# Substitutions in a minibinder against an NTF2 family protein

The target is a nuclear transport factor 2 (NTF2) family protein from Bacteroidota, possibly one domain of it. The site spans a helix, neighboring strands and several loops, with polar and hydrophobic patches.

Target: MSVDILTIAKNYLKALKLGKTGKDLAIFFHEDVKQVEMPNRLNPNGSTSDLNTLLERAEQGKKIVKSQDYQIRNAIVQDNTVVLELDWSGVLNVHIGTLNAGQTMKAHFAMFIDFKDGKIIHQRNYDCFEAF

Starting 72-residue binder: MTFEEAAEILLKQNAFTARLARFYLEDTAEALKNGKSLTDPQTKLSFEQFKELAEEYGISKEEAEEVIRALQ

Here is the predicted structure of the unmutated complex.
Amino acid sequence: MSVDILTIAKNYLKALKLGKTGKDLAIFFHEDVKQVEMPNRLNPNGSTSDLNTLLERAEQGKKIVKSQDYQIRNAIVQDNTVVLELDWSGVLNVHIGTLNAGQTMKAHFAMFIDFKDGKIIHQRNYDCFEAF
Amino acid sequence: MTFEEAAEILLKQNAFTARLARFYLEDTAEALKNGKSLTDPQTKLSFEQFKELAEEYGISKEEAEEVIRALQ
Repeated sequence: MSVDILTIAKNYLKALKLGKTGKDLAIFFHEDVKQVEMPNRLNPNGSTSDLNTLLERAEQGKKIVKSQDYQIRNAIVQDNTVVLELDWSGVLNVHIGTLNAGQTMKAHFAMFIDFKDGKIIHQRNYDCFEAF
Repeated sequence: MTFEEAAEILLKQNAFTARLARFYLEDTAEALKNGKSLTDPQTKLSFEQFKELAEEYGISKEEAEEVIRALQ
């Protein structure tokens, strides 16, 4: 069949690390994707995004985060789902809370990624930001 | 326009810059509540970021000024 879904998820994280947007990011997603962000300090109500919305948000992120890193602490694969436990850090271009431009924001993420035909069709993100 | 009205407009947006605009609005309001003023560099920076980002979402710079003036 196709490339295994853990490898696809790792390539998706690499695209995120590199700040890929537009078509270079879209290739990971099924056209009917739903990406859920659970409530967190930057998004108190949480949200669900379709493909266009998540791509637009990635474009906006380039202006705010100068560089970022994802470190995989754990990866679990079951059926068509990959679960990633991640340490995230981002060097900011802007002031946010107690952090100034050039300082590093940190978070601990869990990503639940469901695949259909090698594409991300559902994703649920739990973003646990360290204090900022 | 009131603080609550501005915050609600921004919270309804599924856009990263709207989330930041709301965060800067709340940050500015908290600083003013704690006795700081717009002469404080960090408070001024947060307010200017709020004004700049909020305009995309229908909050004019004049309305943003009004929101913060009412908190002082």

All structures and binding effects here are inferred by computation rather than observed.

The binder's second helix supplies most of the interface. Its F16, L20 and F23 cover a surface that includes target I64 and I96, while its T17, R19, R22 and Y24 make polar contacts. Binder N14, in the preceding loop, reaches the target's strand at S47 to S49.

## 1. L11->E, L20->K and Q42->W

Three changes are made to the binder: L11->E, L20->K and Q42->W. The predicted outcome is a decline in binding. Binder L11 rests on target P44 and L20 on target I64 and I96, while Q42 only grazes target H95. The mutant has no reliable pose, but putting charges on hydrophobic contacts is a plausible cost.

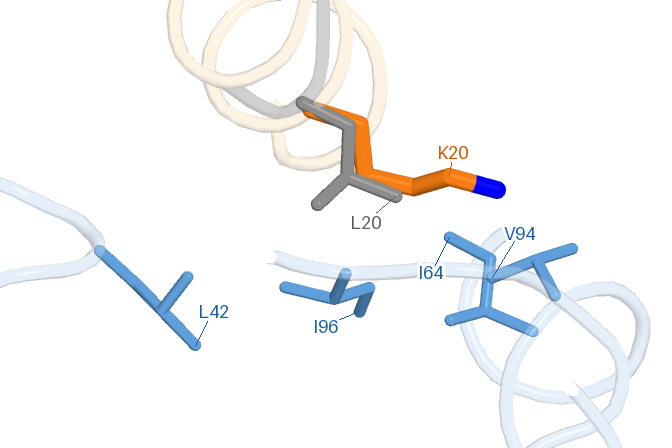
L20->K overlaid on the earlier pose near target I64 and I96, with the old side chain gray, the new orange and target residues blue. In every panel, a dashed line is a polar contact in that particular model; only those that persist from model to model count as bonds in the text.

## 2. R19->K, R22->Y and S46->V

Let's talk about R19->K, R22->Y and S46->V. Together they leave predicted binding about the same, so the starting design stays. Binder R19 forms a salt bridge with target E37 and a hydrogen bond with S47, but lies near positively charged target R57. Lysine hydrogen-bonds to target N43 instead. Binder positions 22 and 46 lose their hydrogen bonds to the target's R41 backbone and H95, respectively. Relief of charge repulsion may offset these losses.

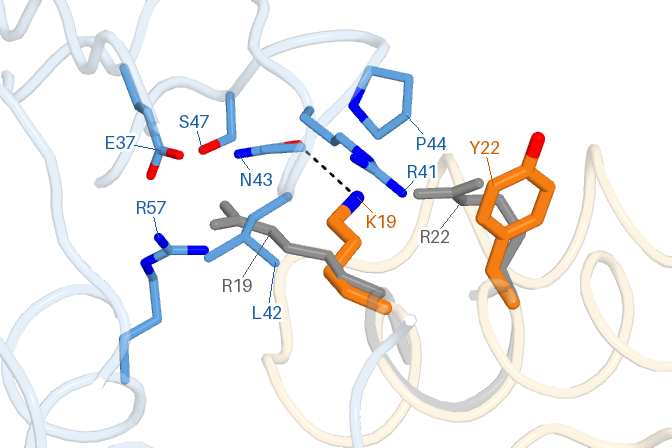
R19->K and R22->Y beside target E37, R41, N43 and R57.

## 3. R22->W, Y24->F and Q42->E

The model suggests that R22->W, Y24->F and Q42->E loosen binding relative to the best design so far. Binder R22 and Y24 hydrogen-bond to the target backbone at R41 and H95. Removing both the guanidinium and the hydroxyl may cost too much, though the mutant's placement is uncertain.

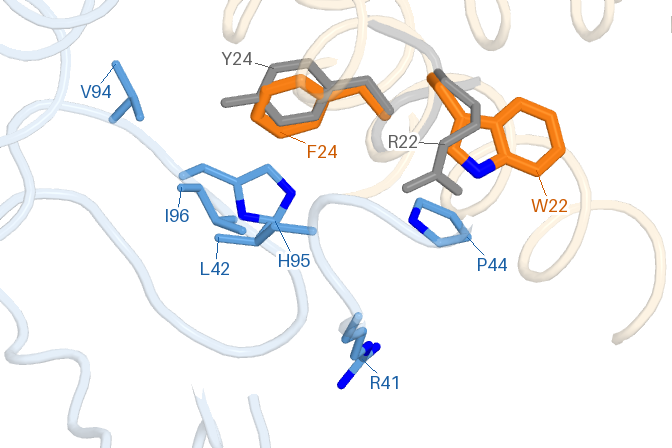
Y24->F and R22->W overlaid on the earlier pose near target R41 and H95.

## 4. R19->Y, F23->Y and Y24->F

The combination of R19->Y, F23->Y and Y24->F is a predicted loss for binding. Binder F23 nestles among target R41, I96, G97 and F132, where an added hydroxyl might lack a partner. The other substitutions remove groups that bond to target E37 and H95. No dependable complex emerges to test these ideas.

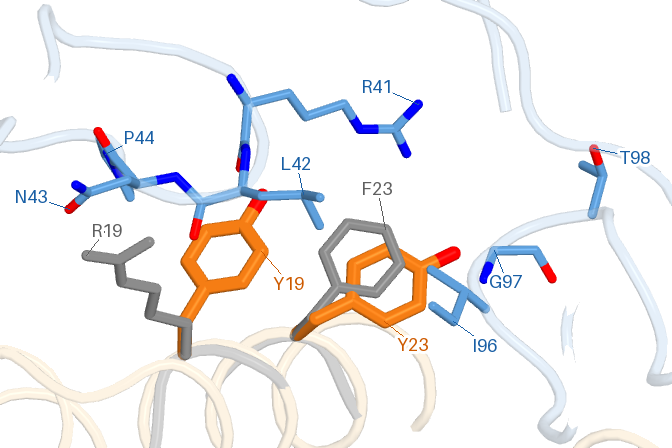
R19->Y and F23->Y overlaid on the earlier pose near target N43 and I96.

## 5. R19->F and R22->M

The R19->F, R22->M mutant is expected to bind less avidly than the best design so far. Its orientation is unresolved, but neither new side chain can reproduce the arginines' bonds to target E37, S47 and R41. This patch probably prefers polar partners.

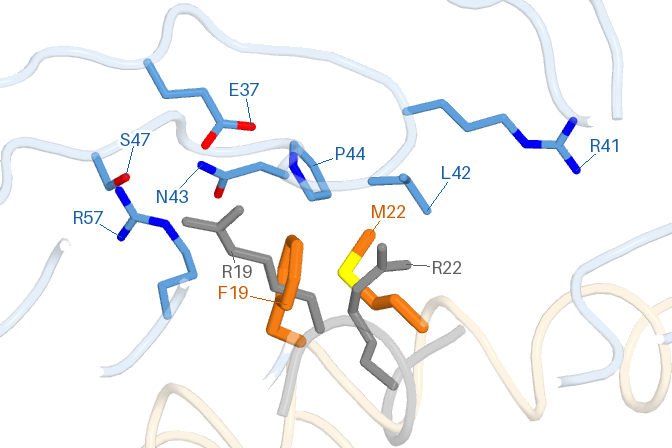
R19->F and R22->M overlaid on the earlier pose near target E37, R41 and S47.

## 6. L20->E and F23->Y

With L20->E and F23->Y introduced, computed affinity falls. Both original binder residues lie against target I96, and the mutant finds no convincing fit. Burying a carboxylate means stripping away its water, a likely penalty beside isoleucines.

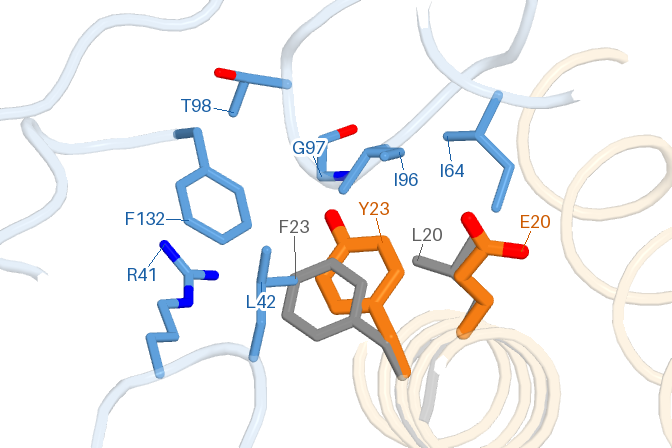
F23->Y and L20->E overlaid on the earlier pose near target I64, I96 and F132.

## 7. A15->P, F23->H and D27->K

The binder next receives A15->P, F23->H and D27->K. The result is a decline in modeled binding. Binder A15 and D27 only brush the target, so the obvious suspect is the smaller, more polar ring against target I96 and F132. Without a trustworthy pose, though, proline distorting the binder's loop is also plausible.

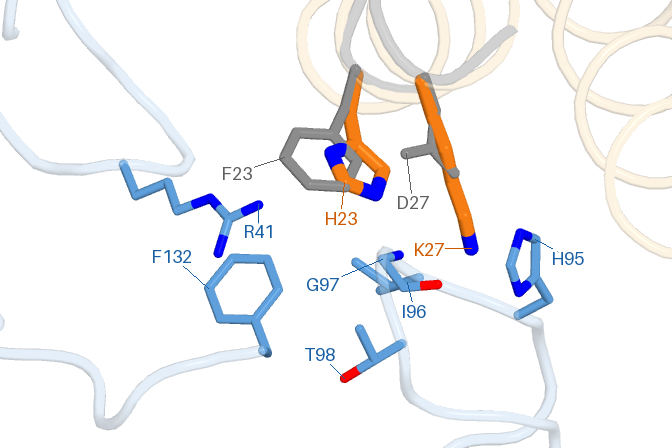
F23->H and D27->K overlaid on the earlier pose near target H95, I96 and F132.

## 8. A15->G and Q42->L

Consider A15->G and Q42->L. They are predicted to hurt binding. The original residues hardly reach target Q60 and H95, and the mutant cannot be placed securely, so the contacts do not explain this result.

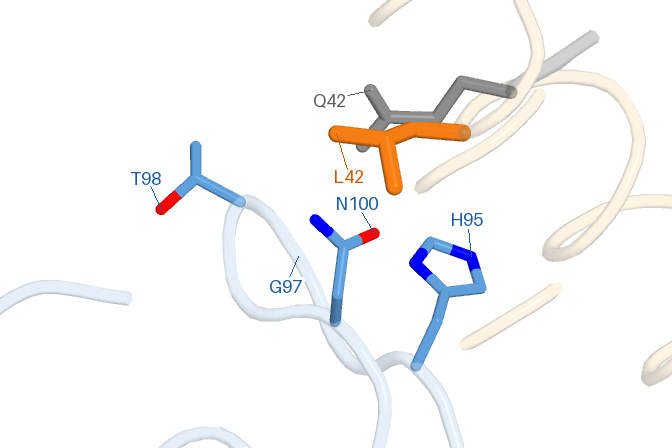
Q42->L near target H95 and N100.

## 9. T17->Q and R22->Y

Modeling suggests that T17->Q with R22->Y loosens binding. Binder T17 touches and hydrogen-bonds to target Q60, while the glutamine's contacts are uncertain. R22->Y is tolerated in mutant 2, which casts suspicion on glutamine, but its companions there may mask a cost.

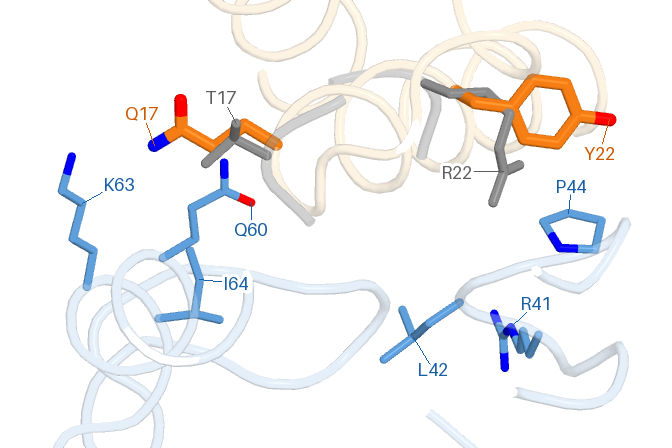
T17->Q and R22->Y near target Q60, R41 and P44.

## 10. L20->P and Y57->D

L20->P with Y57->D is a loss for computed binding. Binder Y57 only skims target Q60, whereas binder L20 sits on the hydrophobic patch. The mutant has no settled pose, and proline probably both reduces that packing and disrupts the second helix.

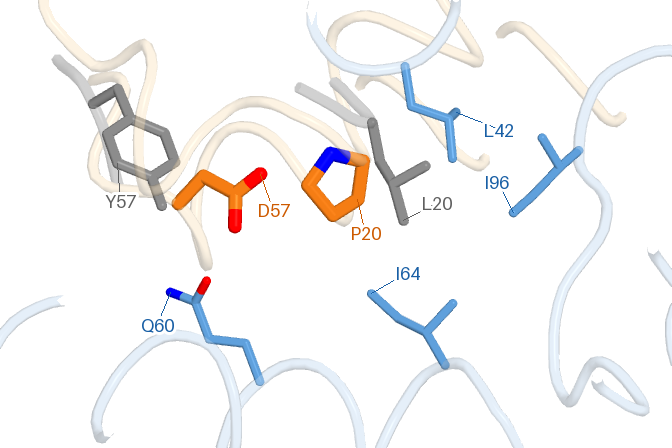
L20->P and Y57->D overlaid on the earlier pose near target Q60, I64 and I96.

## 11. R22->D and L45->I

The R22->D, L45->I mutant is predicted to bind less avidly than the starting design, still the best so far. Aspartate cannot donate arginine's hydrogen bond to the target R41 backbone, and isoleucine's branching may fit target H95 less well than binder L45 does. Both are inferences, since the docking is unreliable.

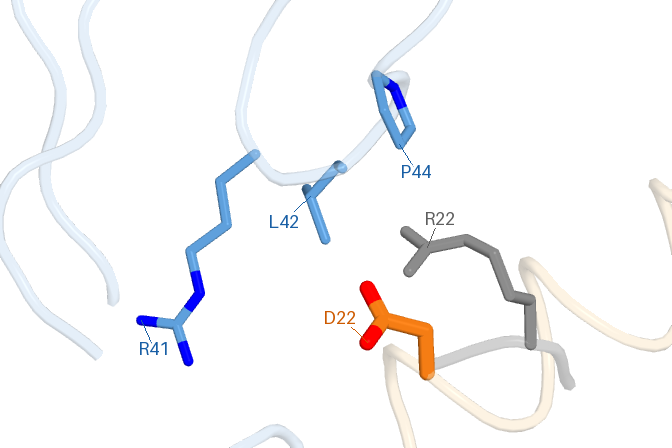
R22->D overlaid on the earlier pose near target R41 and P44.

## 12. F3->L, T17->F and R19->E

With F3->L, T17->F and R19->E introduced, predicted affinity rises sharply. All three are carried forward in the new best design so far.

Binder F17 gives up threonine's side-chain hydrogen bond to target Q60 but keeps the backbone one, and its ring spreads across Q60, K63 and I64 on the target helix. Binder E19 reverses the local electrostatics: it forms a salt bridge with target R57 and a hydrogen bond with N43, although it now lies near the like-charged target E37. Binder position 3 has no steady target contact before or after.

Elsewhere, binder Y57 gains a hydrogen bond to target Q60, while binder N14 loses its bond to target S47 and L20 its contact with target I96. Broader packing and the new charge pairing are the likely benefits, but their contributions cannot be separated.

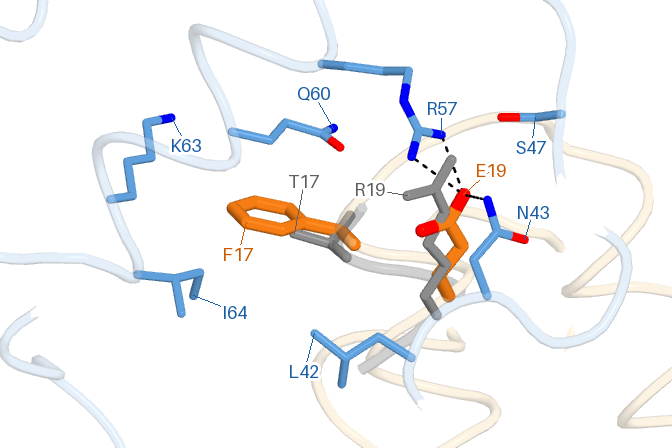
R19->E and T17->F beside target N43, R57, Q60, K63 and I64.

## 13. F17->H and Q42->Y

Two changes are made to this new binder: F17->H and Q42->Y. The outcome is a steep predicted decline. Histidine offers less hydrophobic surface to target K63 and I64. Binder Q42, which now hydrogen-bonds to target H95 and N100, gives way to a bulky ring. Either could explain why no clear pose emerges.

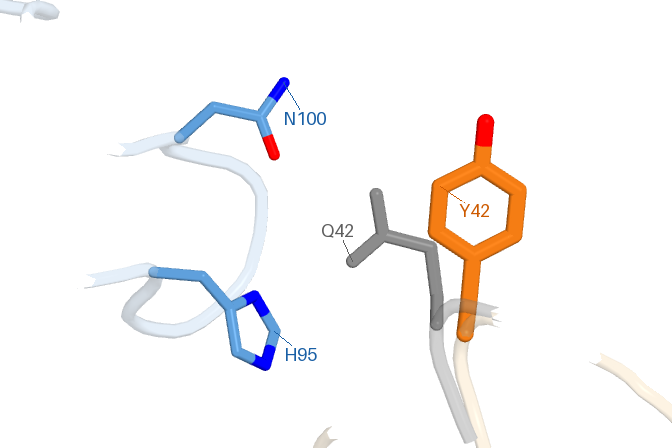
Q42->Y overlaid on the earlier pose near target H95 and N100.

## 14. A15->N, E19->N and Y24->N

Now take A15->N, E19->N and Y24->N. They hurt modeled binding badly. Binder N19 loses the salt bridge to target R57 and the hydrogen bond to N43, while the short binder N24 scarcely reaches target H95. Position 15 stays peripheral. Binder N14 and F17 also lose hydrogen bonds, and binder L20 shifts from target I64 to V94 and I96. Losing polar anchors on both sides seems to unsettle the interface.

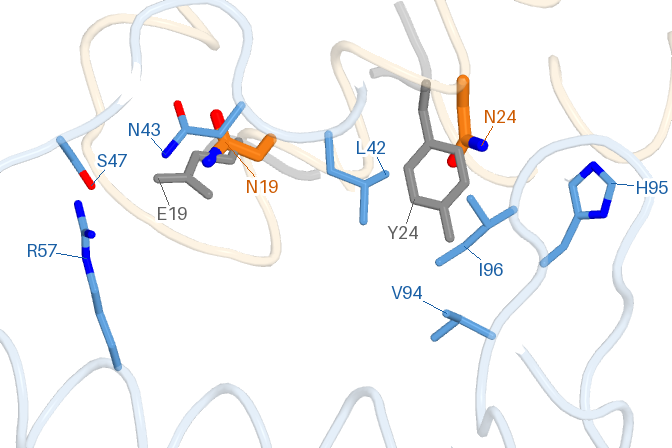
E19->N and Y24->N near target N43, R57 and H95.

## 15. N14->D and D27->E

The model suggests that N14->D with D27->E greatly loosens binding. Binder N14 hydrogen-bonds to target R57 and the T48 backbone, whereas binder D27 is marginal. Aspartate has nearly asparagine's shape but no side-chain donor, which may be the problem, though the mutant's contacts are unresolved.

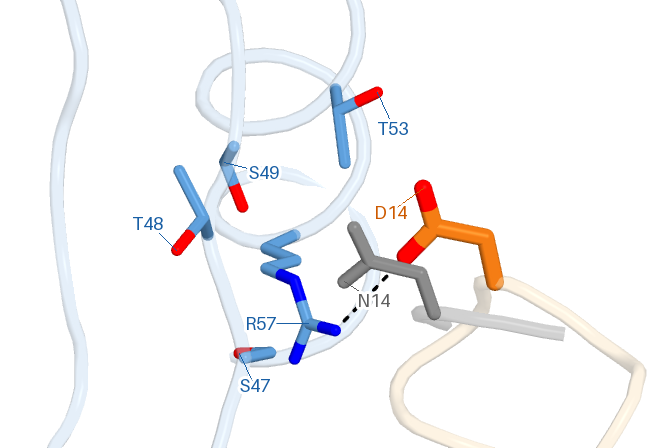
N14->D near target T48, S49 and R57.

## 16. F16->M and A31->G

F16->M with A31->G is a predicted gain for binding, and both join the best design so far. Binder M16 keeps the backbone hydrogen bond to target Q60 and the contacts with G61 and I64, but leans on target R57 in place of Q60. Binder L20 also regains target I96. Flexible methionine may let the helix seat better. Binder position 31 makes no steady target contact, although an indirect effect remains possible.

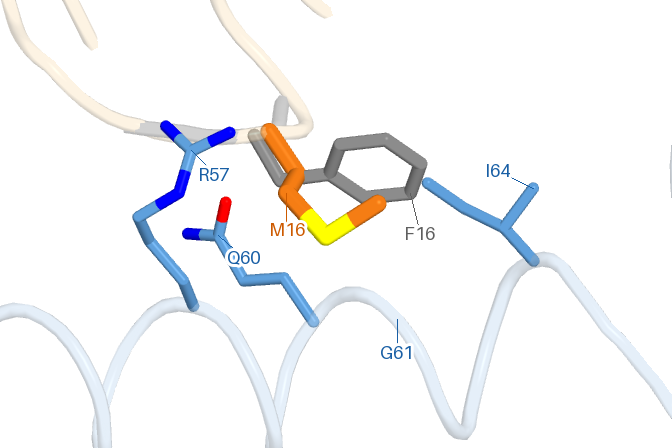
F16->M beside target R57, Q60, G61 and I64.

## 17. A15->K, M16->L and R22->K

The A15->K, M16->L, R22->K mutant is expected to bind far less avidly than the best design so far. Branched leucine may fit poorly over target G61, binder K15 brings positive charge near target R57, and binder K22 may miss the target R41 backbone. With no credible pose, these remain guesses.

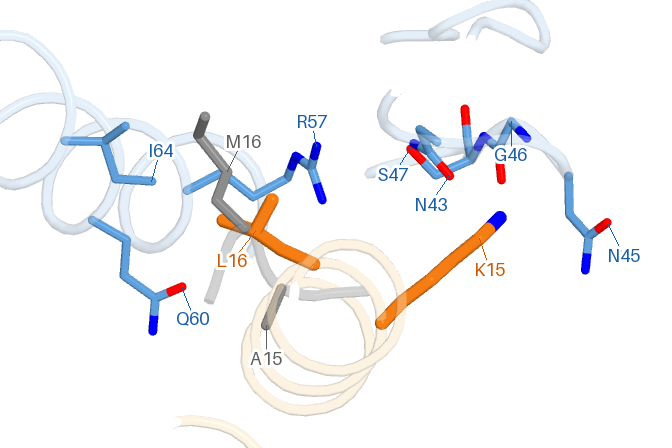
M16->L and A15->K overlaid on the earlier pose near target R57, Q60 and I64.

## 18. L20->M and R22->A

With L20->M and R22->A introduced, computed affinity falls steeply. Alanine removes the side chain that lies on target P44 and bonds to the R41 backbone. Methionine stays hydrophobic but may suit target I64 and I96 less well than leucine. The complex is too uncertain to tell which matters more.

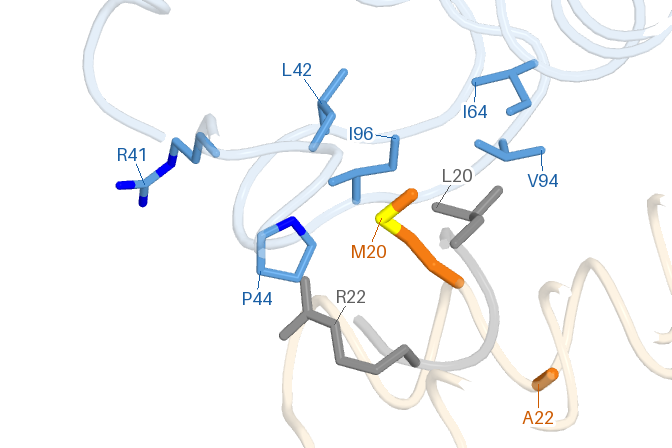
L20->M and R22->A near target R41, P44, I64 and I96.

## What this target wants from a binder

The best design overall is mutant 16, carrying F3->L, F16->M, T17->F, R19->E and A31->G. It is predicted to bind far better than the start, with a confidently modeled interface.

Final binder: MTLEEAAEILLKQNAMFAELARFYLEDTAEGLKNGKSLTDPQTKLSFEQFKELAEEYGISKEEAEEVIRALQ

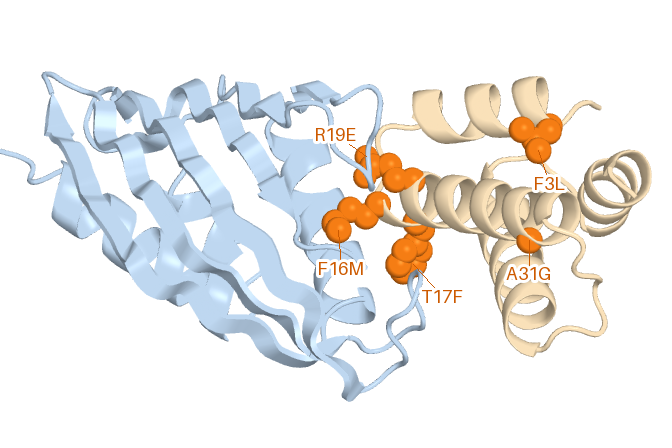
The final complex, with the target pale blue, the binder pale orange and side chains that differ from the start as orange spheres.

The predictions favor a hydrophobic face on the binder's second helix: flexible M16 and aromatic F17 against the target helix, L20 spanning target I64 and I96, and F23 against target I96 and F132.

Around that face, they favor polar groups with specific partners. Binder E19 pairs with target R57 and N43, while binder N14, R22 and Y24 hydrogen-bond to the target backbone at T48, R41 and H95. At the rim, binder L11 covers target P44, binder L45 and S46 meet target H95, and binder Y57 bonds to target Q60.

They disfavor charge or proline at binder position 20, more polar rings at 23, aromatic residues at 19, and removal of the donors at 14 and 24. Every mutant combines substitutions, so each of these preferences is an inference from grouped changes.